Client: My target is a peptidase A2 domain-containing protein from Bacteroidota. Its site mixes oily side chains with charged and polar groups, so how can a minibinder cover the former without leaving the latter short of partners?

Target: MAKKKVDTVVKLSIENMEKSGHHLFLNLKINGKRCRFLLDTGASKTVIGKEWFEKNIGKEKLKTIKQETSGLHSVVSESYYGKIDLLELGSLQVKKYTSAVVELAHVNGMYSKFKIKKISGILGSDLLLQLNAVIDYKNATLTLS

Starting binder: MKDIIEEALEIASSSPGARMAIRGAFEDYLKNKDKEKGSKAFRELVQAFVTHRLLNEEEADRLYELEKKLRKLQ

Consultant: Binder helix 2 lies against a hydrophobic patch around target Met110 and hydrogen bonds to target Asp40 and His106, while helix 3 meets the target's strands. All structures and binding changes here are computed by a model, not measured.

Client: Take binder mutations S15T and E57Y. Ser15 hydrogen bonds to target Asp40 and rests on Gly42; Glu57 has no steady partner.

Consultant: Predicted affinity decreases, so the start remains the best design so far. Thr15 loses the hydrogen bond despite having a hydroxyl, a plausible cost, and Tyr57 only grazes target Thr69.

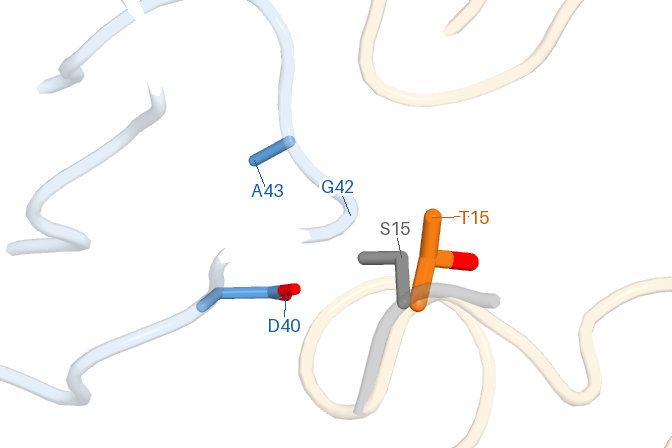
S15T near target Asp40 and Gly42, with the old side chain gray, the new orange and target residues blue. Each close-up shows one of several predicted models, with close polar atoms joined by dashes; the text goes by what most predictions agree on, which may be fewer bonds.

Client: What about R19L and M20F? Arg19 brushes target Lys19 and Ser20, while Met20 lies against target Met17, His23, Val107, Met110 and Tyr111.

Consultant: Predicted binding is about the same, and neither is kept. Phe20 adds target Ser20 and Phe114, and Leu19 meets Ser20. Binder Glu6 loses its salt bridge to target Lys19, perhaps offsetting those gains.

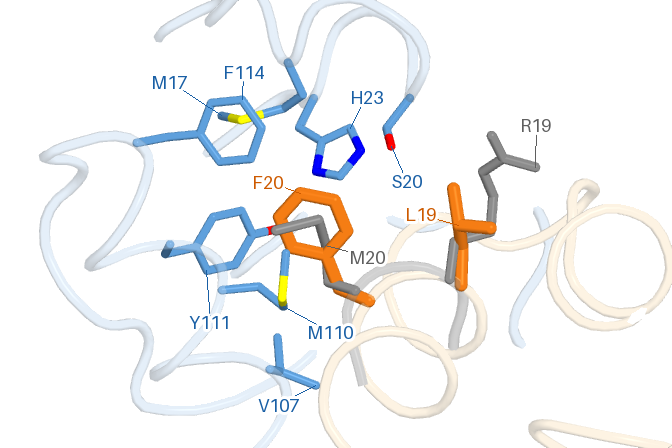
M20F and R19L with target Ser20, His23, Met110 and Phe114.

Client: And A21I with E27M? Ala21 skims target His106 and Val107; Glu27 touches target Met110 and pairs with Lys113.

Consultant: The calculation strongly disfavors them. Ile21 packs against Val107, but Met27 finds no steady partner, and binder Glu6, Met20 and Ala25 each lose a contact. Branched isoleucine may nudge the helix out of place.

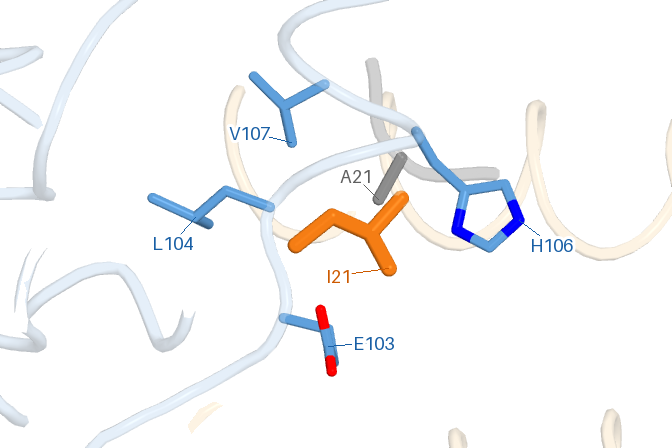
A21I beside target His106 and Val107.

Client: Consider P16A, A25L and E27D. Pro16 sits on target His23, Leu38 and Asp40, Ala25 on His106, and Glu27 on Met110 and Lys113.

Consultant: These are predicted to be harmless, but are not kept. Ala16 keeps His23 and bonds to Asp40 through its backbone, which unlike proline's has an NH. Leu25 and Asp27 retain His106 and the salt bridge, so little seems sacrificed.

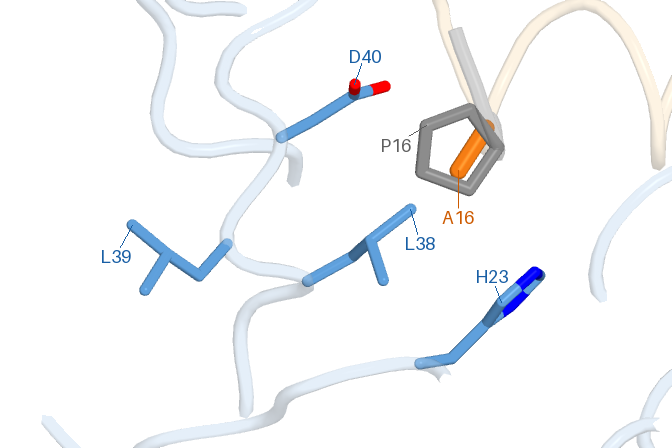
P16A with target His23, Leu38 and Asp40.

Client: How about S14T and G17I? Ser14 lightly touches target Asp40 and Gly42, and the Gly17 backbone hydrogen bonds to Asp40.

Consultant: Predicted affinity is far lower, and the model cannot place the binder reliably. Glycine lets a backbone approach closely, so isoleucine may crowd Asp40, though Thr14 could contribute.

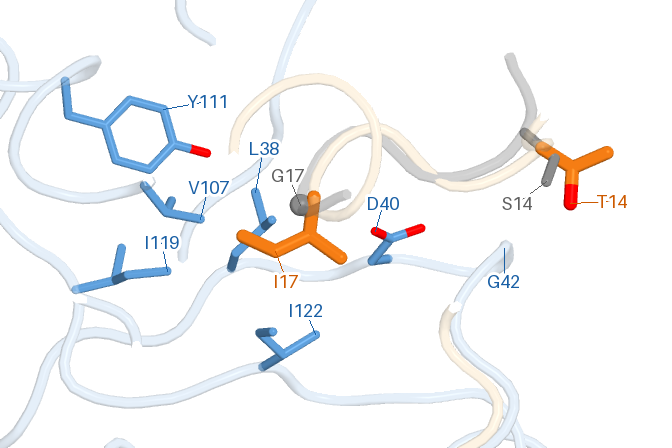
G17I and S14T around target Leu38, Asp40 and Gly42.

Client: Suppose we make R19I and G24N. Arg19 grazes target Lys19 and Ser20, and Gly24 grazes His106 and Met110.

Consultant: Predicted binding is much weaker, with no trustworthy arrangement of the chains. Position 19 has already tolerated leucine, so I suspect there is little room for a side chain at 24.

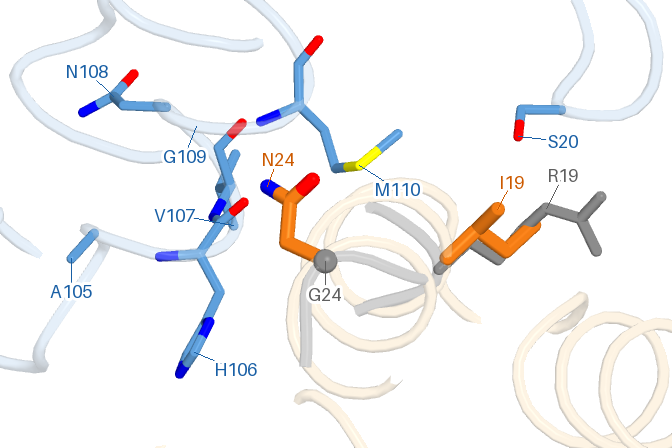
G24N and R19I, overlaid on the earlier design's pose, near target Ser20, His106 and Met110.

Client: What of E6Q and A21H? Glu6 pairs with target Lys19, and Ala21 sits lightly by His106 and Val107.

Consultant: The pair is predicted to be very harmful, and the docking is uncertain. The variant with Phe20 loses that salt bridge without a net penalty, so a polar ring fitting poorly at 21 seems likelier.

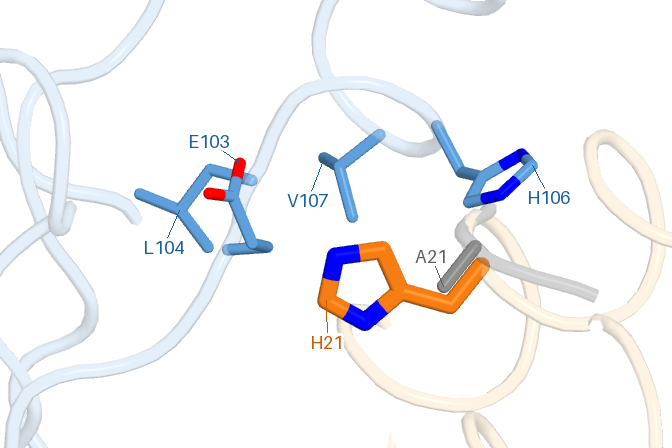
A21H beside target His106 and Val107.

Client: Then take A21G, at that same spot, with L54R. Leu54 rests against target Ala43.

Consultant: Predicted affinity decreases sharply. Both new residues keep the old contacts, which therefore explain little. Arginine may bring an unwelcome charge near target Lys45 and hydrophobic Val47.

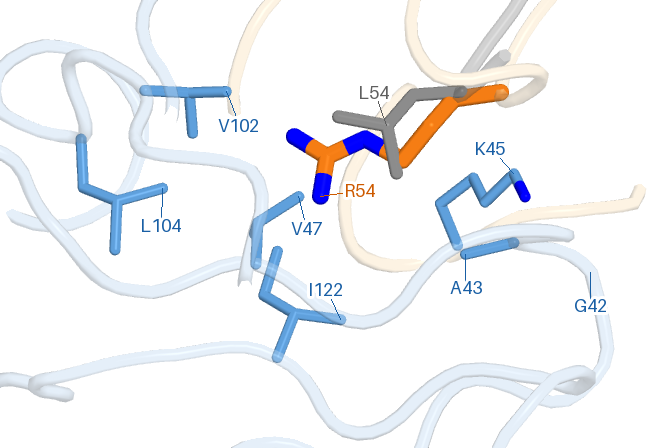
L54R among target Ala43, Lys45 and Val47.

Client: How do P16H and R23L fare? Pro16 contacts target His23, Leu38 and Asp40; Arg23 leans on Met110.

Consultant: Predicted affinity is essentially unchanged, so we keep the start. His16 hydrogen bonds to target His23, Asp40 and the His22 backbone, and Leu23 still covers Met110. Lost packing from binder Met20 and Glu27 may cancel the benefit.

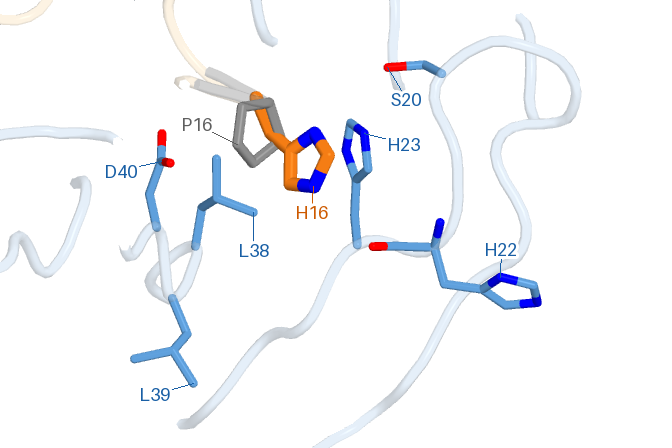
P16H with target His22, His23 and Asp40.

Client: What about R19Q and R53Q? Arg19 brushes target Lys19 and Ser20; Arg53 shares a backbone hydrogen bond with target Ser44 and lies against Lys45.

Consultant: Predicted affinity increases, making this the best design so far. Gln53 keeps both contacts, Gln19 skims Ser20, and binder Leu54 reaches target Val47. Each mutation removes a positive charge near a target lysine, which may ease repulsion.

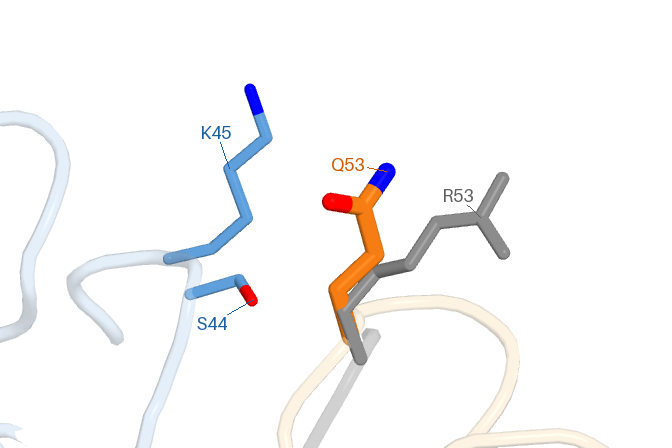
R53Q beside target Ser44 and Lys45.

Client: On that design, consider A18G, Q53M and D61E. Ala18 grazes target Asp40, Gln53 holds Ser44 and Lys45, and Asp61 grazes His73.

Consultant: They are strongly disfavored by the calculation. Their contacts largely persist, though binder Ala25 leaves target His106. Glycine might loosen helix 2, but the cause is unclear.

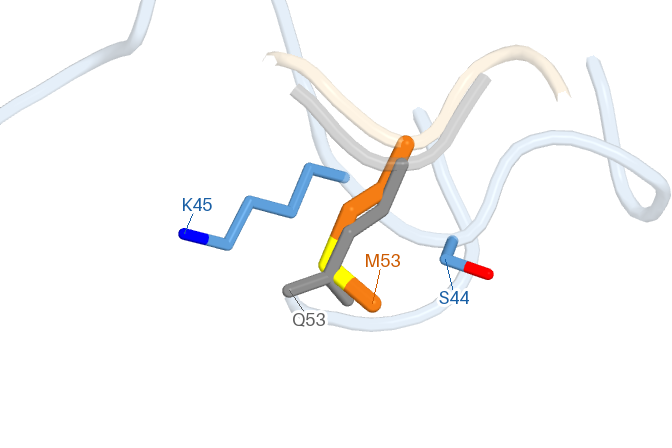
Q53M beside target Ser44 and Lys45.

Client: And S15V, G24Q and A25I? Ser15 bonds to target Asp40, Gly24 skims His106 and Met110, and Ala25 touches His106.

Consultant: Predicted binding is far weaker, and the binder's placement is doubtful. Valine lacks serine's hydroxyl, and position 24 again gains bulk; either could be responsible, as could Ile25.

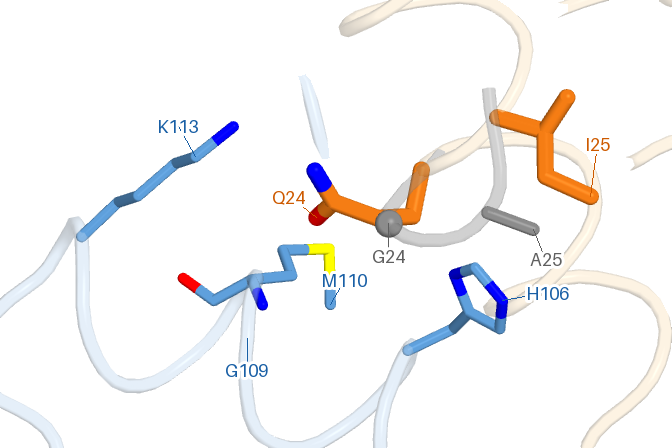
G24Q and A25I facing target His106, Met110 and Lys113.

Client: Take A21L, E27L and Y64F. Ala21 brushes target His106 and Val107, Glu27 engages Met110 and Lys113, and Tyr64 lies on His73.

Consultant: The set is predicted to be harmless, without replacing the best design so far. Leu21 makes only light contact, Leu27 packs against Lys113, and Phe64 leaves His73. New contacts, including binder Phe49 on target Val102, may compensate. Position 21 apparently tolerates some bulk, and the salt bridge looks dispensable.

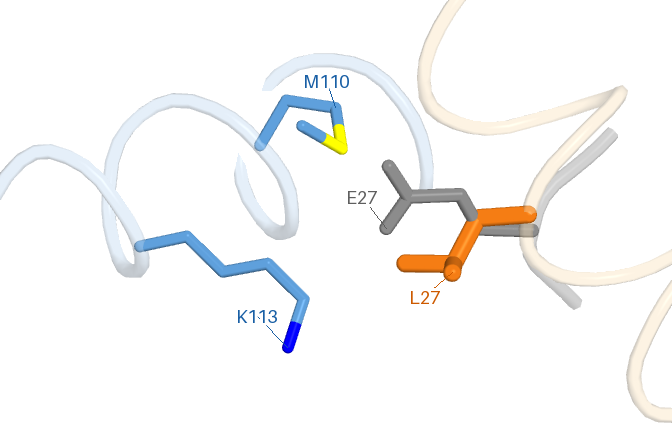
E27L with target Met110 and Lys113.

Client: What about A21G with K40L? Ala21 grazes target His106 and Val107; binder Lys40 has no lasting target contact.

Consultant: The calculation favors this variant, now the best design so far. Gly21 still grazes that pair and Leu40 has no steady partner, but binder Phe49 gains target Val102 and Gln53 packs on Ser44. The binder may settle differently. This also points to L54R in the earlier A21G variant's predicted loss.

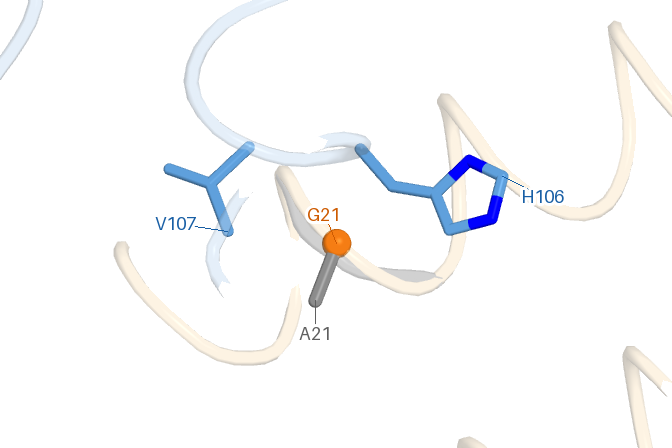
A21G beside target His106 and Val107.

Client: From there, consider D28E and Y64D. Asp28 packs against and hydrogen bonds to target His106, and Tyr64 rests on His73.

Consultant: Predicted affinity is lower. Glu28 keeps both interactions, but Asp64 leaves His73 and binder Leu54 leaves target Ala43. Phe64 gives up His73 without a net penalty, so the new charge or the Leu54 shift may matter more.

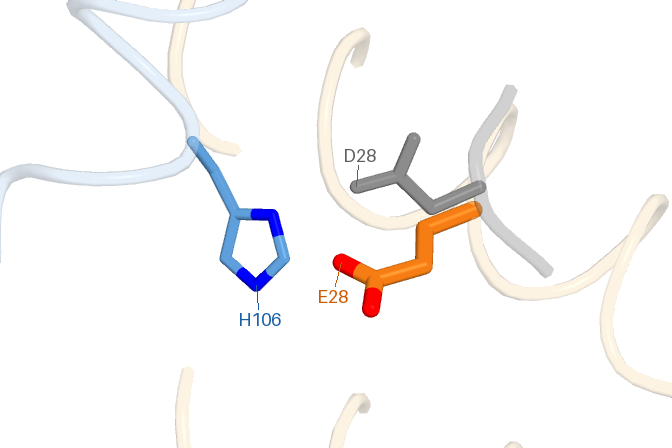
D28E beside target His106.

Client: How about S15A, A25H and E27P? Ser15 bonds to target Asp40, Ala25 touches His106, and Glu27 meets Met110 and Lys113.

Consultant: Together they are predicted to be very harmful. Ala15 loses the hydrogen bond and Pro27 scarcely reaches Lys113. His25 keeps His106, but binder Asp28 and Leu45 stop packing there, perhaps because proline distorts helix 2.

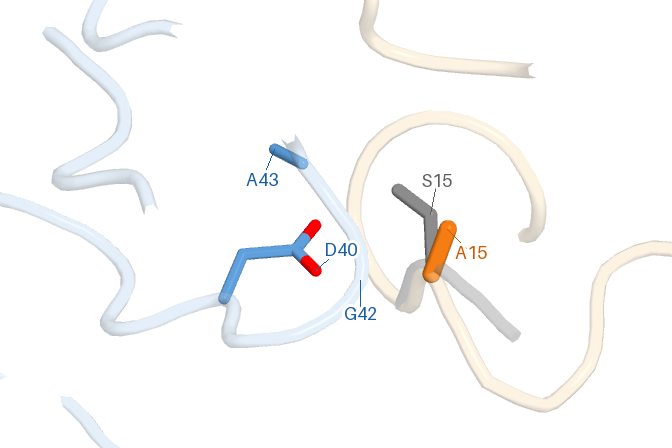
S15A near target Asp40, Gly42 and Ala43.

Client: And L45N with T51H? Leu45 lies against target His106, and Thr51 against Gln67.

Consultant: Predicted affinity decreases steeply. His51 hydrogen bonds to target Gln67 and Ser79, but Asn45 hardly reaches His106, and binder Asp28 loses its packing there. Uncovering that ring may outweigh the new polar contacts.

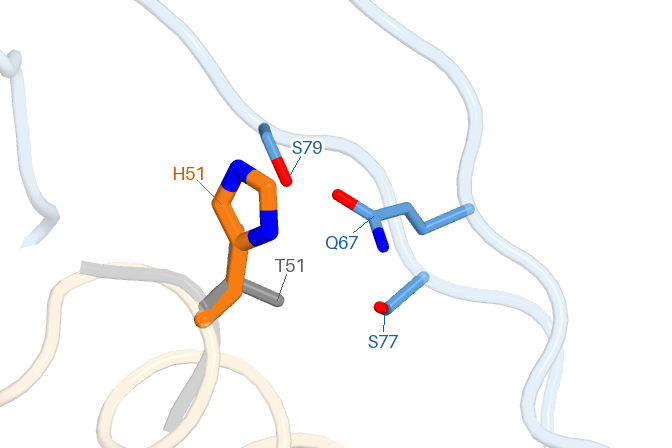
T51H with target Gln67, Ser77 and Ser79.

Client: What of Q19V and D61W? Gln19 now hydrogen bonds to target Ser20, while Asp61 has no steady partner.

Consultant: Predicted binding is weaker. Val19 touches Ser20 without that bond, Trp61 finds no partner, and binder Leu54 slips off target Ala43. The lost interactions may explain it.

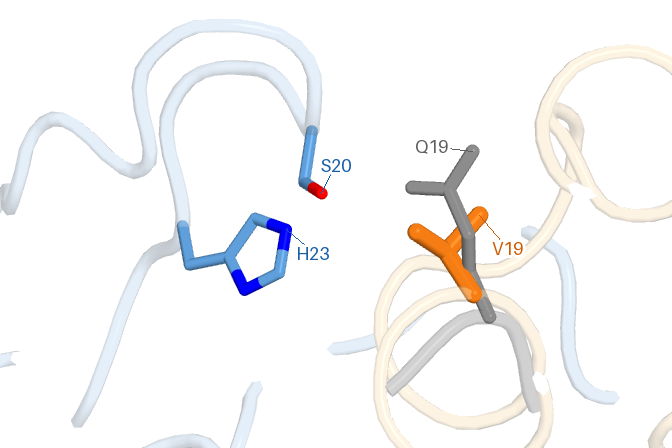
Q19V near target Ser20 and His23.

Client: Consider P16K, E44R and A48V. Pro16 sits on target His23, Leu38 and Asp40; neither Glu44 nor Ala48 has a steady contact.

Consultant: Predicted binding is stronger, and all three are kept. Lys16 retains His23 and hydrogen bonds to the target Ser20 backbone and, through its own backbone, Asp40. Arg44 packs on target Val75 and bonds to the Val76 backbone, while Val48 skims Ser77, Glu78 and Val102. Long side chains reaching backbone groups may help, though none can be credited alone.

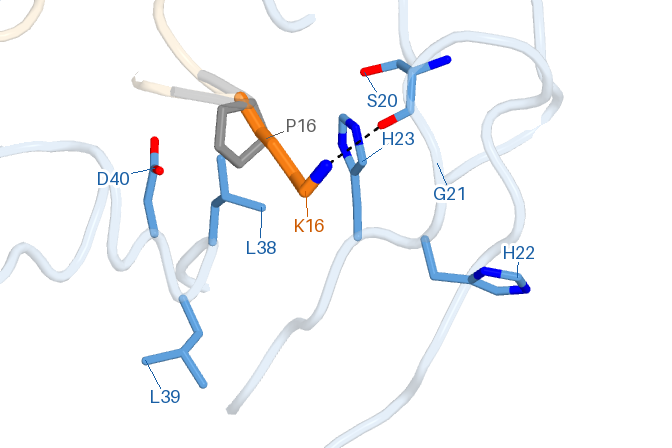
P16K with target Ser20, His23 and Asp40.

Client: Which design is best overall?

Consultant: That one, carrying P16K, R19Q, A21G, K40L, E44R, A48V and R53Q. Its predicted affinity is far higher than the start's, and its interface is confidently modelled.

Final binder: MKDIIEEALEIASSSKGAQMGIRGAFEDYLKNKDKEKGSLAFRRLVQVFVTHQLLNEEEADRLYELEKKLRKLQ

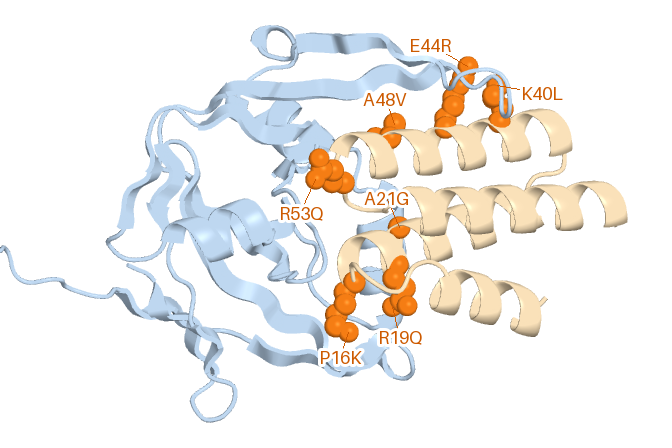
The final complex, target pale blue and binder pale orange, with side chains that differ from the start as orange spheres.

Client: So what does this target want?

Consultant: The predictions favor binder Ser15 and Gly17 at target Asp40, Gly24 facing the target's helix, and a large hydrophobic residue at binder position 20 over target Val107, Met110 and Tyr111. Binder Asp28 and Leu45 cover target His106, Phe49 and His52 meet Val102, and Leu54 rests on Ala43. Around these, the favored design has neutral glutamines at 19 and 53 near target lysines, and long hydrogen bond donors at 16 and 44.

Because the mutations come in groups, individual lessons are inferences. The predictions argue against replacing binder Ser15, adding bulk at 17 or 24, isoleucine or histidine at 21, proline within helix 2 at 27, and polar or charged replacements for Leu45 and Leu54.